A surface that mixes arginines and lysines with a few aspartates and a hydrophobic patch poses an awkward chemical problem. A binder has to cover the greasy part while giving the charged and polar groups around it acceptable neighbors. Here that surface belongs to a bacterial TIGR03668 family PPOX class F420-dependent oxidoreductase.

Target sequence: MDRPEALRRLSEARVGRLASADAGGIPHVVPFVFAVDGETVYWAVDQKPKRSRELKRLSNIRENPNVELVVDHYEEDWDRVWWIRAGGPARILEDGEESERAGRLLQEKYRQYRADPPGGPVVAIEIARLSWWQAAG

The starting design is a 66-residue helical minibinder: GKMTYEEIAAQFIARIKEKYPEVPDKDLEAILIDAVNKHDPDNDDELFSEEILDKSVAYGLRVLAQ

This is the structural model for those sequences.
């Protein structure tokens, strides 16, 4: 696997795992859905919460913008397994053209977003680091 | 009680597949992630009730019926 193929597999993956941490380094890992445009990963908050407290991943990003994500393929034929890890700084986008473009990419990729577009902010992750592993066979 | 993510995902997938057996698990997981974010947005402990499972299944069936 080379970098162009790793980016392609990352872009095609439907579910990833997003890691964030607070200022004290306490980790938080959740499943998430996302779209890739060039070297940027986008995901969206579905709706602004009405309560006083943000989602943990958003509050973490405000305290520490460094995030990491992994996508993988697992099957029982271990000669066919692989993973891709991408990391870099996250930016929270409240509005603007980049946010609108990200929303369109997410709606293109996910049928549920076409039925009910996300109403909250978009998060953009710059891919500053990309690494991968695949079974050699 | 409450379920872990793995437990709610397995039950969600099983219930959706009773009607839509051909939908890949990864597509169902993506729908589940969206459903729990809509119906349990303030979940700090990452545990899920049967009520959230029922709402998520209803959401998934509605999405797939379109």
């Amino acid at each position: 696997m080379d970098r162009p193929e790793a980016l392609r597999r990352l872009s095609e993956a439907r579910v990833g795992r997003l890691a964030s941490a607070d200022a004290g380094g306490i980790p938080h890992v959740v499943p998430f859905v996302f779209a890739v445009d060039g070297e940027t990963v986008y995901w969206a908050v579905d709706q602004k919460p009405k309560r006083s407290r943000e989602l943990k991943r958003l509050s973490n990003i405000r305290e520490n913008p460094n995030v990491e994500l992994v996508v993988d393929h697992y099957e029982e034929d271990w000669d066919r397994v692989w993973w891709i890890r991408a990391g870099g700084p996250a930016r929270i986008l409240e509005d603007g053209e980049e946010s609108e473009r990200a929303g369109r990419l997410l709606q293109e990729k996910y049928r549920q977003y076409r039925a009910d577009p996300p109403g909250g902010p978009v998060v953009a992750i710059e891919i500053a680091r990309l690494s991968w592993w695949q079974a050699a066979g | 009680g409450k379920m872990t993510y793995e437990e709610i995902a397995a039950q969600f997938i099983a219930r959706i597949k009773e009607k839509y057996p051909e939908v890949p698990d990864k597509d169902l997981e993506a729908i589940l992630i969206d459903a729990v974010n809509k119906h349990d947005p303030d979940n700090d402990d990452e545990l899920f009730s049967e009520e959230i499972l029922d709402k998520s299944v209803a959401y998934g069936l509605r999405v797939l019926a379109q």

Each trial mutates the baseline, meaning the best design so far, and is compared with it. All structures and outcomes here come from computational predictions of the interface, not from measurements.

## Trial 1: Y5R and A30V

The binder's Tyr5, in helix 1, rests on target Pro31. Its Ala30, in helix 2, sits against target Tyr110 and makes a backbone hydrogen bond to Gln112. Binding-wise, the variant is predicted to be impaired. It has no reliable pose, and neither mutation can be blamed separately.

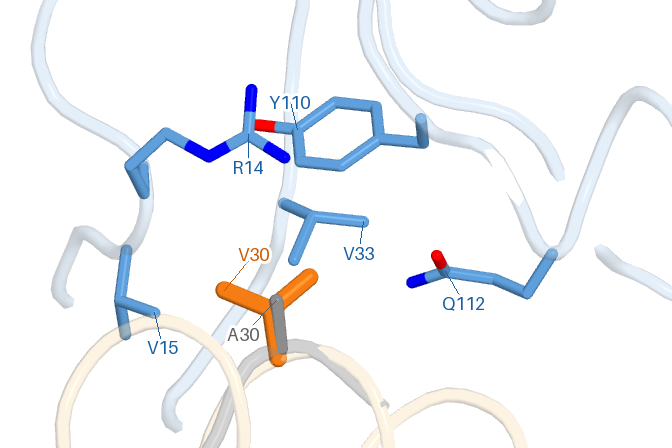
A30V overlaid on the baseline pose, with the old side chain gray, the new one orange and target residues, including Tyr110 and Gln112, blue. Throughout, dashed lines are the polar contacts of just the one model drawn; some don't hold up in repeat predictions, and the text doesn't count them.

## Trial 2: D42A

Asp42, in a binder loop, forms a salt bridge with target Arg51. The D42A change seems to do little to predicted binding, so the baseline stays. The salt bridge may be dispensable, although the variant's placement is too uncertain to confirm that.

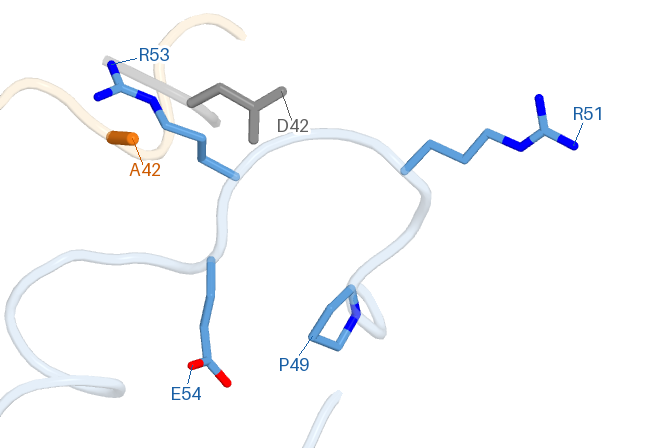
D42A beside target Pro49, Arg51 and Arg53.

## Trial 3: D42Y and E46L

Two acids in the binder's loop are replaced: Asp42, which pairs with target Arg51, and Glu46, which hydrogen bonds to target His28. With both mutations included, the binder is expected to underperform the baseline. No dependable pose emerges, but losing two acids beside a basic surface could be costly.

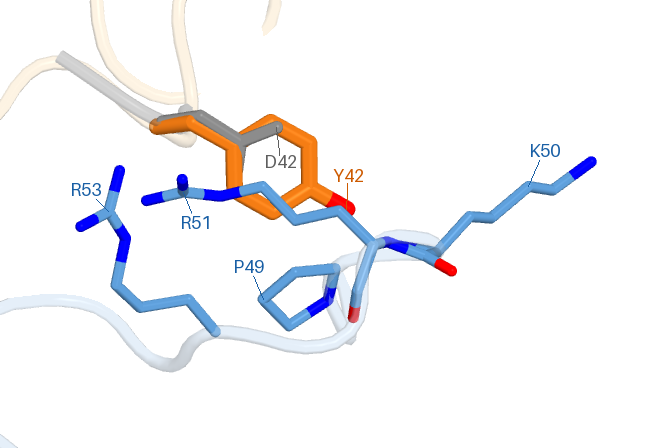
D42Y overlaid on the baseline pose near target Lys50, Arg51 and Arg53.

## Trial 4: Y5I, D34R and E46H

Binder Tyr5 and Glu46 contact target Pro31 and His28, respectively. Asp34, in helix 2, lies against target Gln112 and Tyr113, hydrogen bonds to the latter, and sits near the like charge of target Asp46. In predicted binding, this variant is impaired. Its contacts are unresolved, and the other mutations obscure the effect of reversing the charge at position 34.

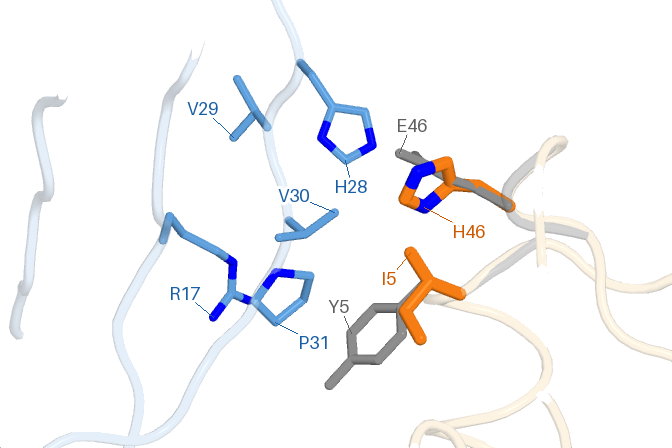
E46H and Y5I overlaid on the baseline pose near target Arg17, His28 and Pro31.

## Trial 5: L64Y

Leu64, in the binder's helix 3, only grazes target Arg111. The L64Y change seems to make no real difference to computed binding. Tyrosine lies against Arg111, and binder Val63 gains a backbone hydrogen bond to the same residue. These extra contacts apparently add little, and the mutation is not kept.

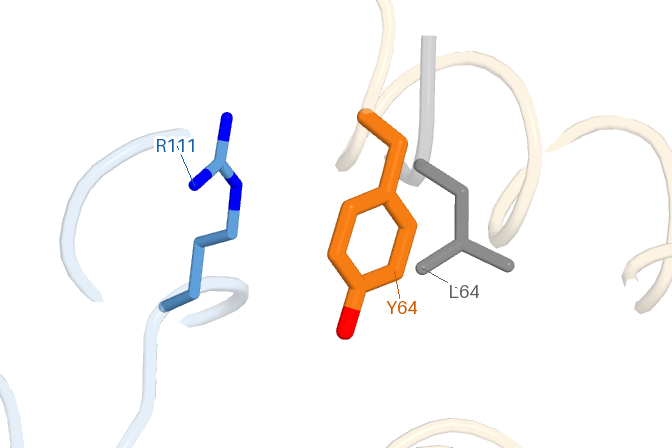
L64Y beside target Arg111.

## Trial 6: E46Q

Binder Glu46, the hydrogen bond partner of target His28, becomes an amide of similar size. As long as E46Q is included, the binder is predicted to trail the baseline. The charge may matter in this arrangement of the loop, though there is no trustworthy pose to check that against.

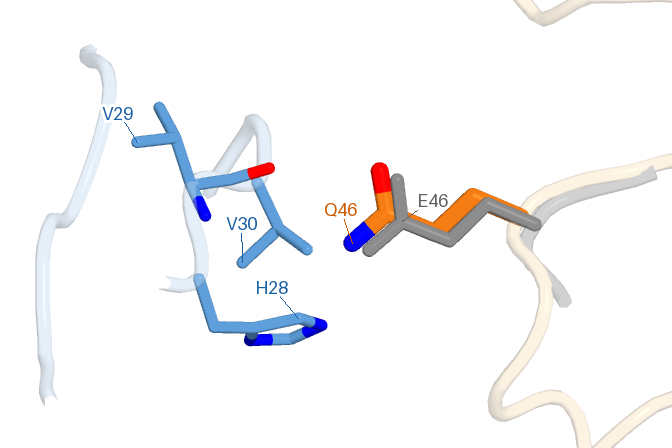
E46Q overlaid on the baseline pose near target His28, Val29 and Val30.

## Trial 7: D27N and D42Y

Binder Asp27, in helix 2, forms a salt bridge with target Arg14, as Asp42 does with target Arg51. Modelled binding is impaired for this variant. Its position is uncertain, but neither replacement can form a salt bridge, which plausibly contributes.

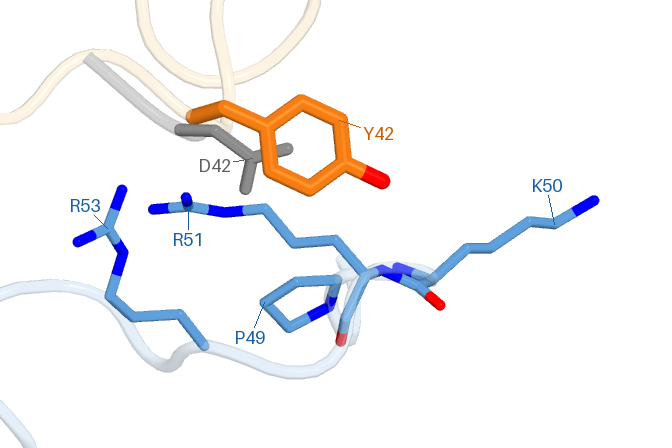
D42Y overlaid on the baseline pose beside target Pro49, Arg51 and Arg53.

## Trial 8: K38L

Lys38, in the binder's helix 2, touches target Asp46 and forms a salt bridge with Asp116. The K38L change seems to hurt predicted binding. The new contacts cannot be assigned, but a hydrocarbon is probably a poor substitute for a positive charge beside two acids.

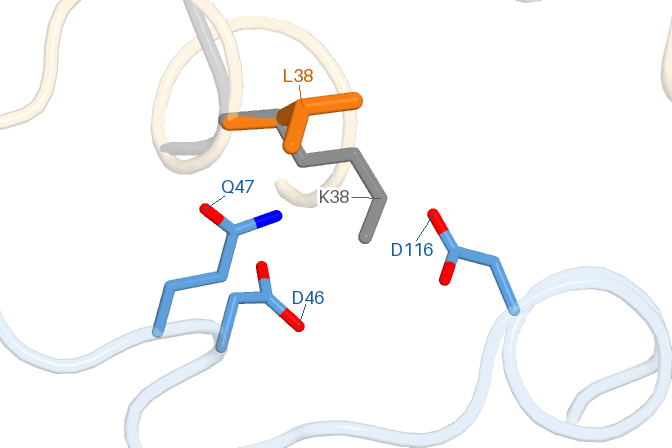
K38L overlaid on the baseline pose near target Asp46 and Asp116.

## Trial 9: D34Y and N37Y

On the binder's helix 2, Asp34 hydrogen bonds to target Tyr113, and Asn37 to target Arg57. With both tyrosines included, the binder is expected to fall behind the baseline. Two rings a turn apart might crowd the interface, although no convincing pose is available to show it.

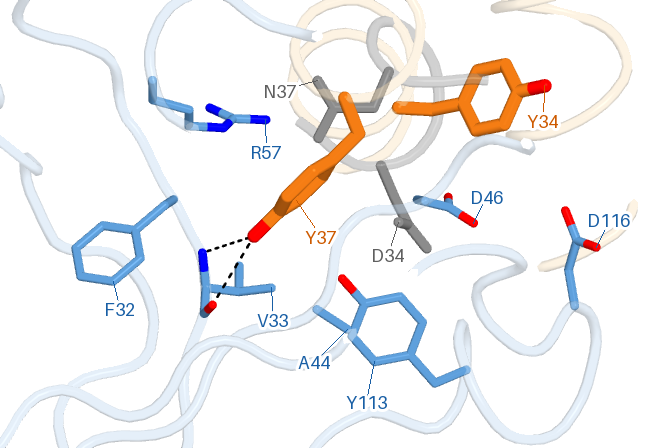
N37Y and D34Y among target Phe32, Asp46, Arg57 and Tyr113.

## Trial 10: D34Y and P41W

Binder Asp34 lies against target Gln112 and Tyr113, while the loop's Pro41 just brushes target Leu55. Binding-wise, the variant is computed to be impaired, and its pose is unresolved. Bulk at position 34 is again a suspect, but D34Y has not been tried alone.

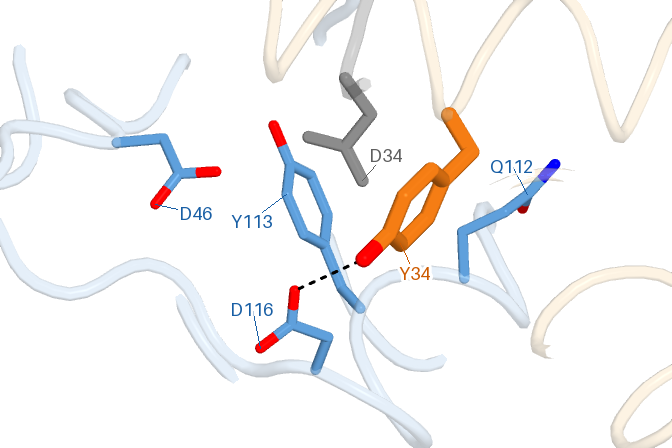
D34Y near target Asp46, Gln112 and Tyr113.

## Trial 11: A30H and P41L

Binder Ala30 nestles against target Tyr110, and Pro41 lightly touches target Leu55. Together, the changes seem to hurt modelled binding. Histidine may be too large, or the loop may miss proline's rigidity. Without a reliable structure, both explanations remain open.

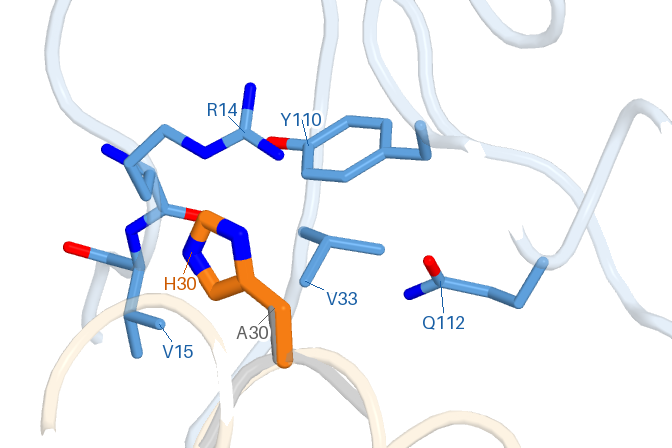
A30H overlaid on the baseline pose near target Val15, Tyr110 and Gln112.

## Trial 12: D34Q and D42E

Binder Asp34, near target Asp46, loses its charge, while Asp42, paired with target Arg51, becomes a longer acid. With these mutations included, the binder is predicted to track the baseline closely, and neither is kept. The pose is uncertain, but the result suggests that neutralizing position 34 does not guarantee a gain.

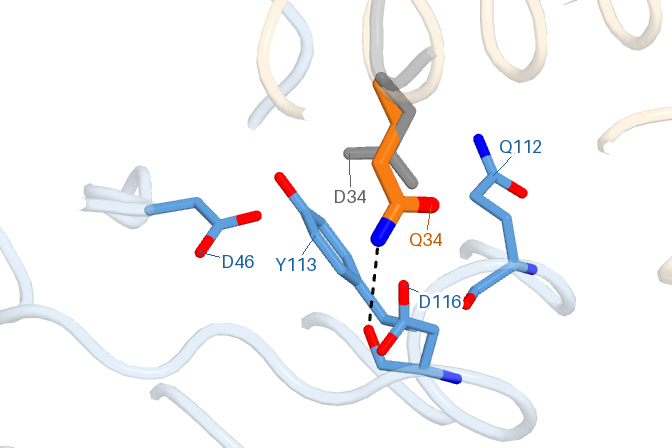
D34Q near target Asp46, Gln112 and Tyr113.

## Trial 13: Y5L, N37R and D42Y

Binder Tyr5, Asn37 and Asp42 contact target Pro31, Arg57 and Arg51, respectively. Predicted binding is impaired in this variant, which cannot be placed with confidence. An arginine near target Arg57 could be repelled, though any of the three mutations might be responsible.

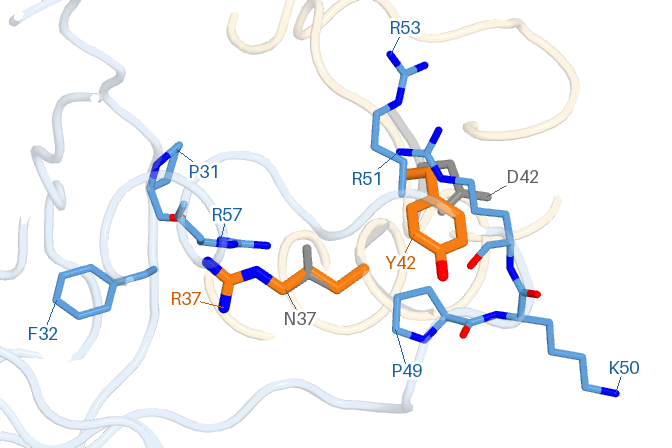
D42Y and N37R overlaid on the baseline pose near target Phe32, Arg51 and Arg57.

## Trial 14: Q11K, K26E and F48Y

The binder's Gln11, in helix 1, and Phe48, in the loop, have no consistent target contact. Lys26, in helix 2, skims target Arg14 and Val15. These changes seem to help predicted binding, and all three enter the baseline.

Glu26 rests against target Arg14 and hydrogen bonds to its backbone, while Lys11 and Tyr48 still lack steady partners. Binder Asp34 and Asn37 lose their hydrogen bonds to target Tyr113 and Arg57. Swapping a positive charge for a negative one beside an arginine is a plausible source of the gain, but this trial does not isolate it.

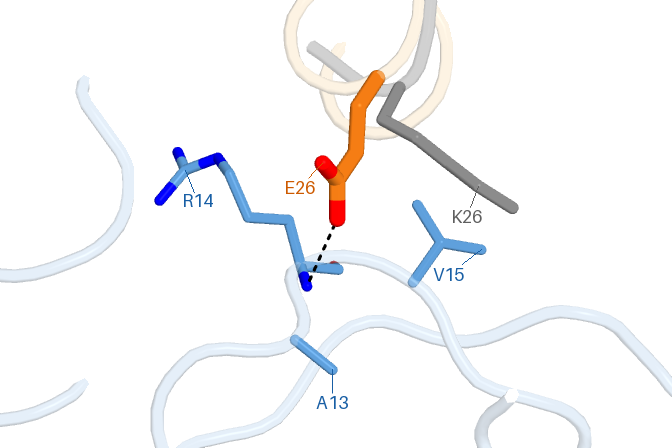
K26E beside target Ala13, Arg14 and Val15.

## Trial 15: D34T

Binder Asp34 still lies against target Gln112 and Tyr113, close to the negative Asp46. As long as D34T is included, the binder is predicted to outbind the baseline by a wide margin, so the mutation is carried forward.

Thr34 keeps both packing contacts and adds a hydrogen bond to target Gln112. A compact, neutral, polar side chain probably relieves repulsion while fitting better than the longer glutamine, arginine or tyrosine.

Elsewhere, binder Pro41 settles against target Leu55, and backbone hydrogen bonds link binder Pro41 and Asp42 to target Arg57 and His28, respectively. Binder Lys38 loses its packing against target Asp116, and Glu46 its hydrogen bond to target His28.

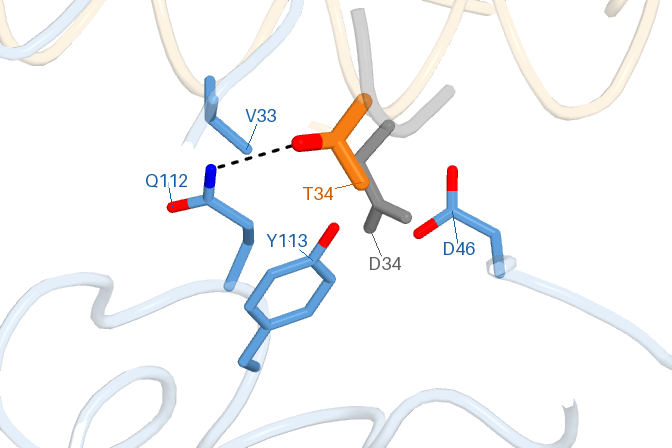
D34T among target Val33, Asp46, Gln112 and Tyr113.

## Trial 16: E29L, N43L and L64A

In this baseline, binder Glu29 in helix 2 rests on target Val15, the loop's Asn43 grazes target Val30 and Pro31, and Leu64 leans on target Arg111. Binding-wise, the variant is predicted to be impaired.

Leu43 makes fuller contact with its two neighbors, but Leu29 and Ala64 hardly reach theirs. Binder Ile33 also loses contact with target Val33, and Val63 with target Ala115. The scattered losses appear to outweigh the local gain.

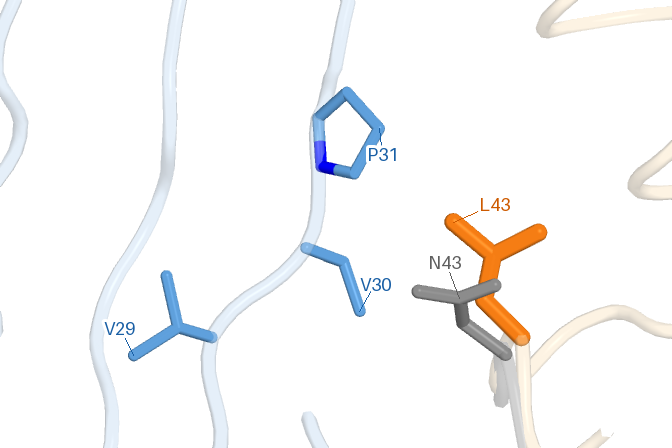
N43L beside target Val29, Val30 and Pro31.

## Trial 17: E29W

Binder Glu29, which touches target Val15, now changes alone. The E29W change seems to do next to nothing for computed binding and is not adopted. Tryptophan scarcely meets Val15, and binder Ile33, Thr34 and Val63 lose packing against target Phe32, Tyr113 and Ala115, respectively. The contacts do not explain why the prediction holds steady.

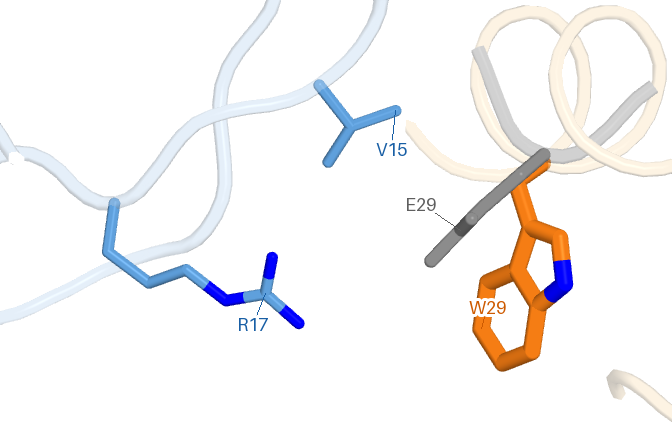
E29W beside target Val15 and Arg17.

## Trial 18: Y5Q, E26K and L64I

Here binder Tyr5 only brushes target Arg17, Glu26 hydrogen bonds to the backbone of target Arg14, and Leu64 rests on target Arg111. With all three mutations included, the binder is expected to underperform the baseline.

Lys26 still touches Arg14 but lacks the hydrogen bond. Gln5 and Ile64 make only glancing contact with target Pro31 and Arg111, and binder Glu29 comes off target Val15. This fits a preference for an acid at position 26, again without isolating it.

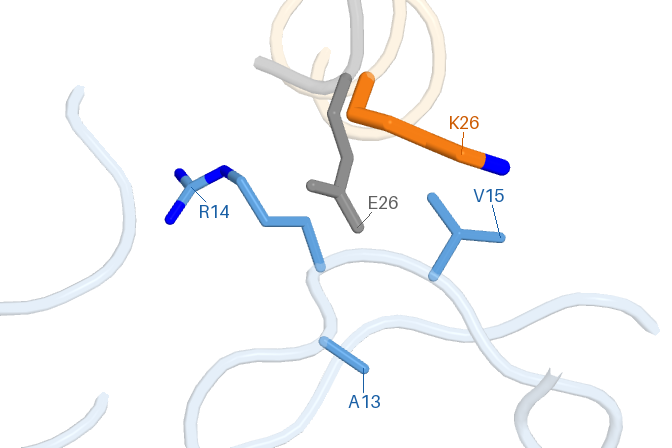
E26K beside target Ala13, Arg14 and Val15.

## Trial 19: A9L and E46G

Neither binder Ala9, in helix 1, nor Glu46, in the loop, holds a steady target contact in this baseline. Predicted binding is improved in the variant, and both mutations are kept.

The new residues also lack steady contacts. However, binder Asn37 now packs against and hydrogen bonds to target Asp46, and Lys38 hydrogen bonds to that residue's backbone. Binder Ile31 loses contact with target Gln112, and Pro41 with target Leu55 and Arg57.

The benefit is probably indirect, through helix packing or loop flexibility. Glu46 has already lost its bond to target His28, which may explain why it can be replaced here although E46Q fares poorly in the starting design.

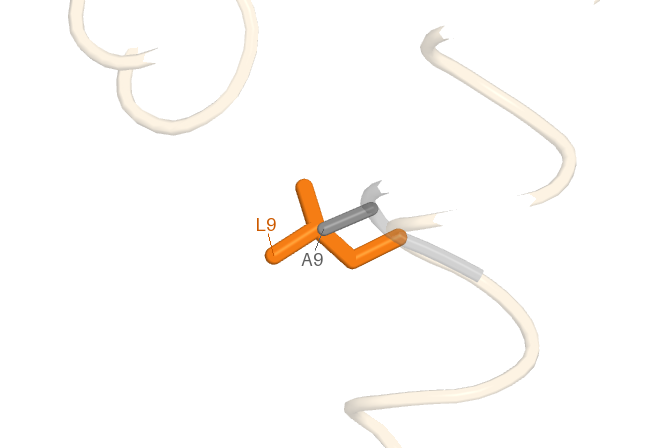
A9L, with no target residue close enough to be drawn.

## What the target asks of a binder

The best design comes from trial 19 and carries A9L, Q11K, K26E, D34T, E46G and F48Y: GKMTYEEILAKFIARIKEKYPEVPDEDLEAILITAVNKHDPDNDDGLYSEEILDKSVAYGLRVLAQ

It is predicted to bind far better than the starting design, and its interface is modelled with confidence.

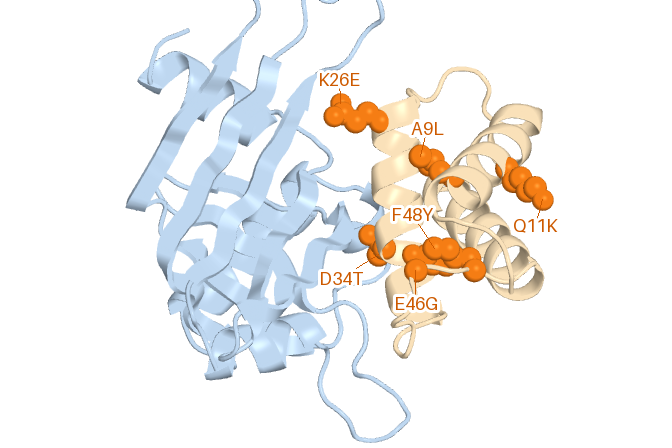
The final complex, with the target pale blue, the binder pale orange and side chains that differ from the start as orange spheres.

The predictions favor an interface built around helix 2. At its center, the binder's hydrophobic Ile33 covers target Val15, Pro31, Phe32 and Val33, while the small Ala30 fits against target Tyr110. The clearest preference is at position 34, where threonine hydrogen bonds to target Gln112 without putting a negative charge beside Asp46.

Around that center, the predictions favor complementary charges and polar groups. Binder acids at 26 and 27 meet target Arg14, while Asn37 and the positive Lys38 engage target Asp46, with the lysine also reaching Asp116. Binder Glu29 and Asp42 pair with target Arg17 and Arg51, although each tolerates at least one neutral replacement. At the edges, binder Tyr5 rests on target Pro31, Pro41 on target Gln47 and Lys50, and the helix 3 residues Tyr59, Val63 and Leu64 on target Arg111 and Gln112.

The predictions argue against aspartate at binder position 34 and leucine at 38. More tentatively, since these mutations come only in combinations, they disfavor larger side chains at 30, bulky ones at 34, 37 and 42, lysine at 26, and replacing Tyr5 or Pro41. Extra contact alone does not ensure a predicted gain, and positions with no steady target contact can still be worth exploring.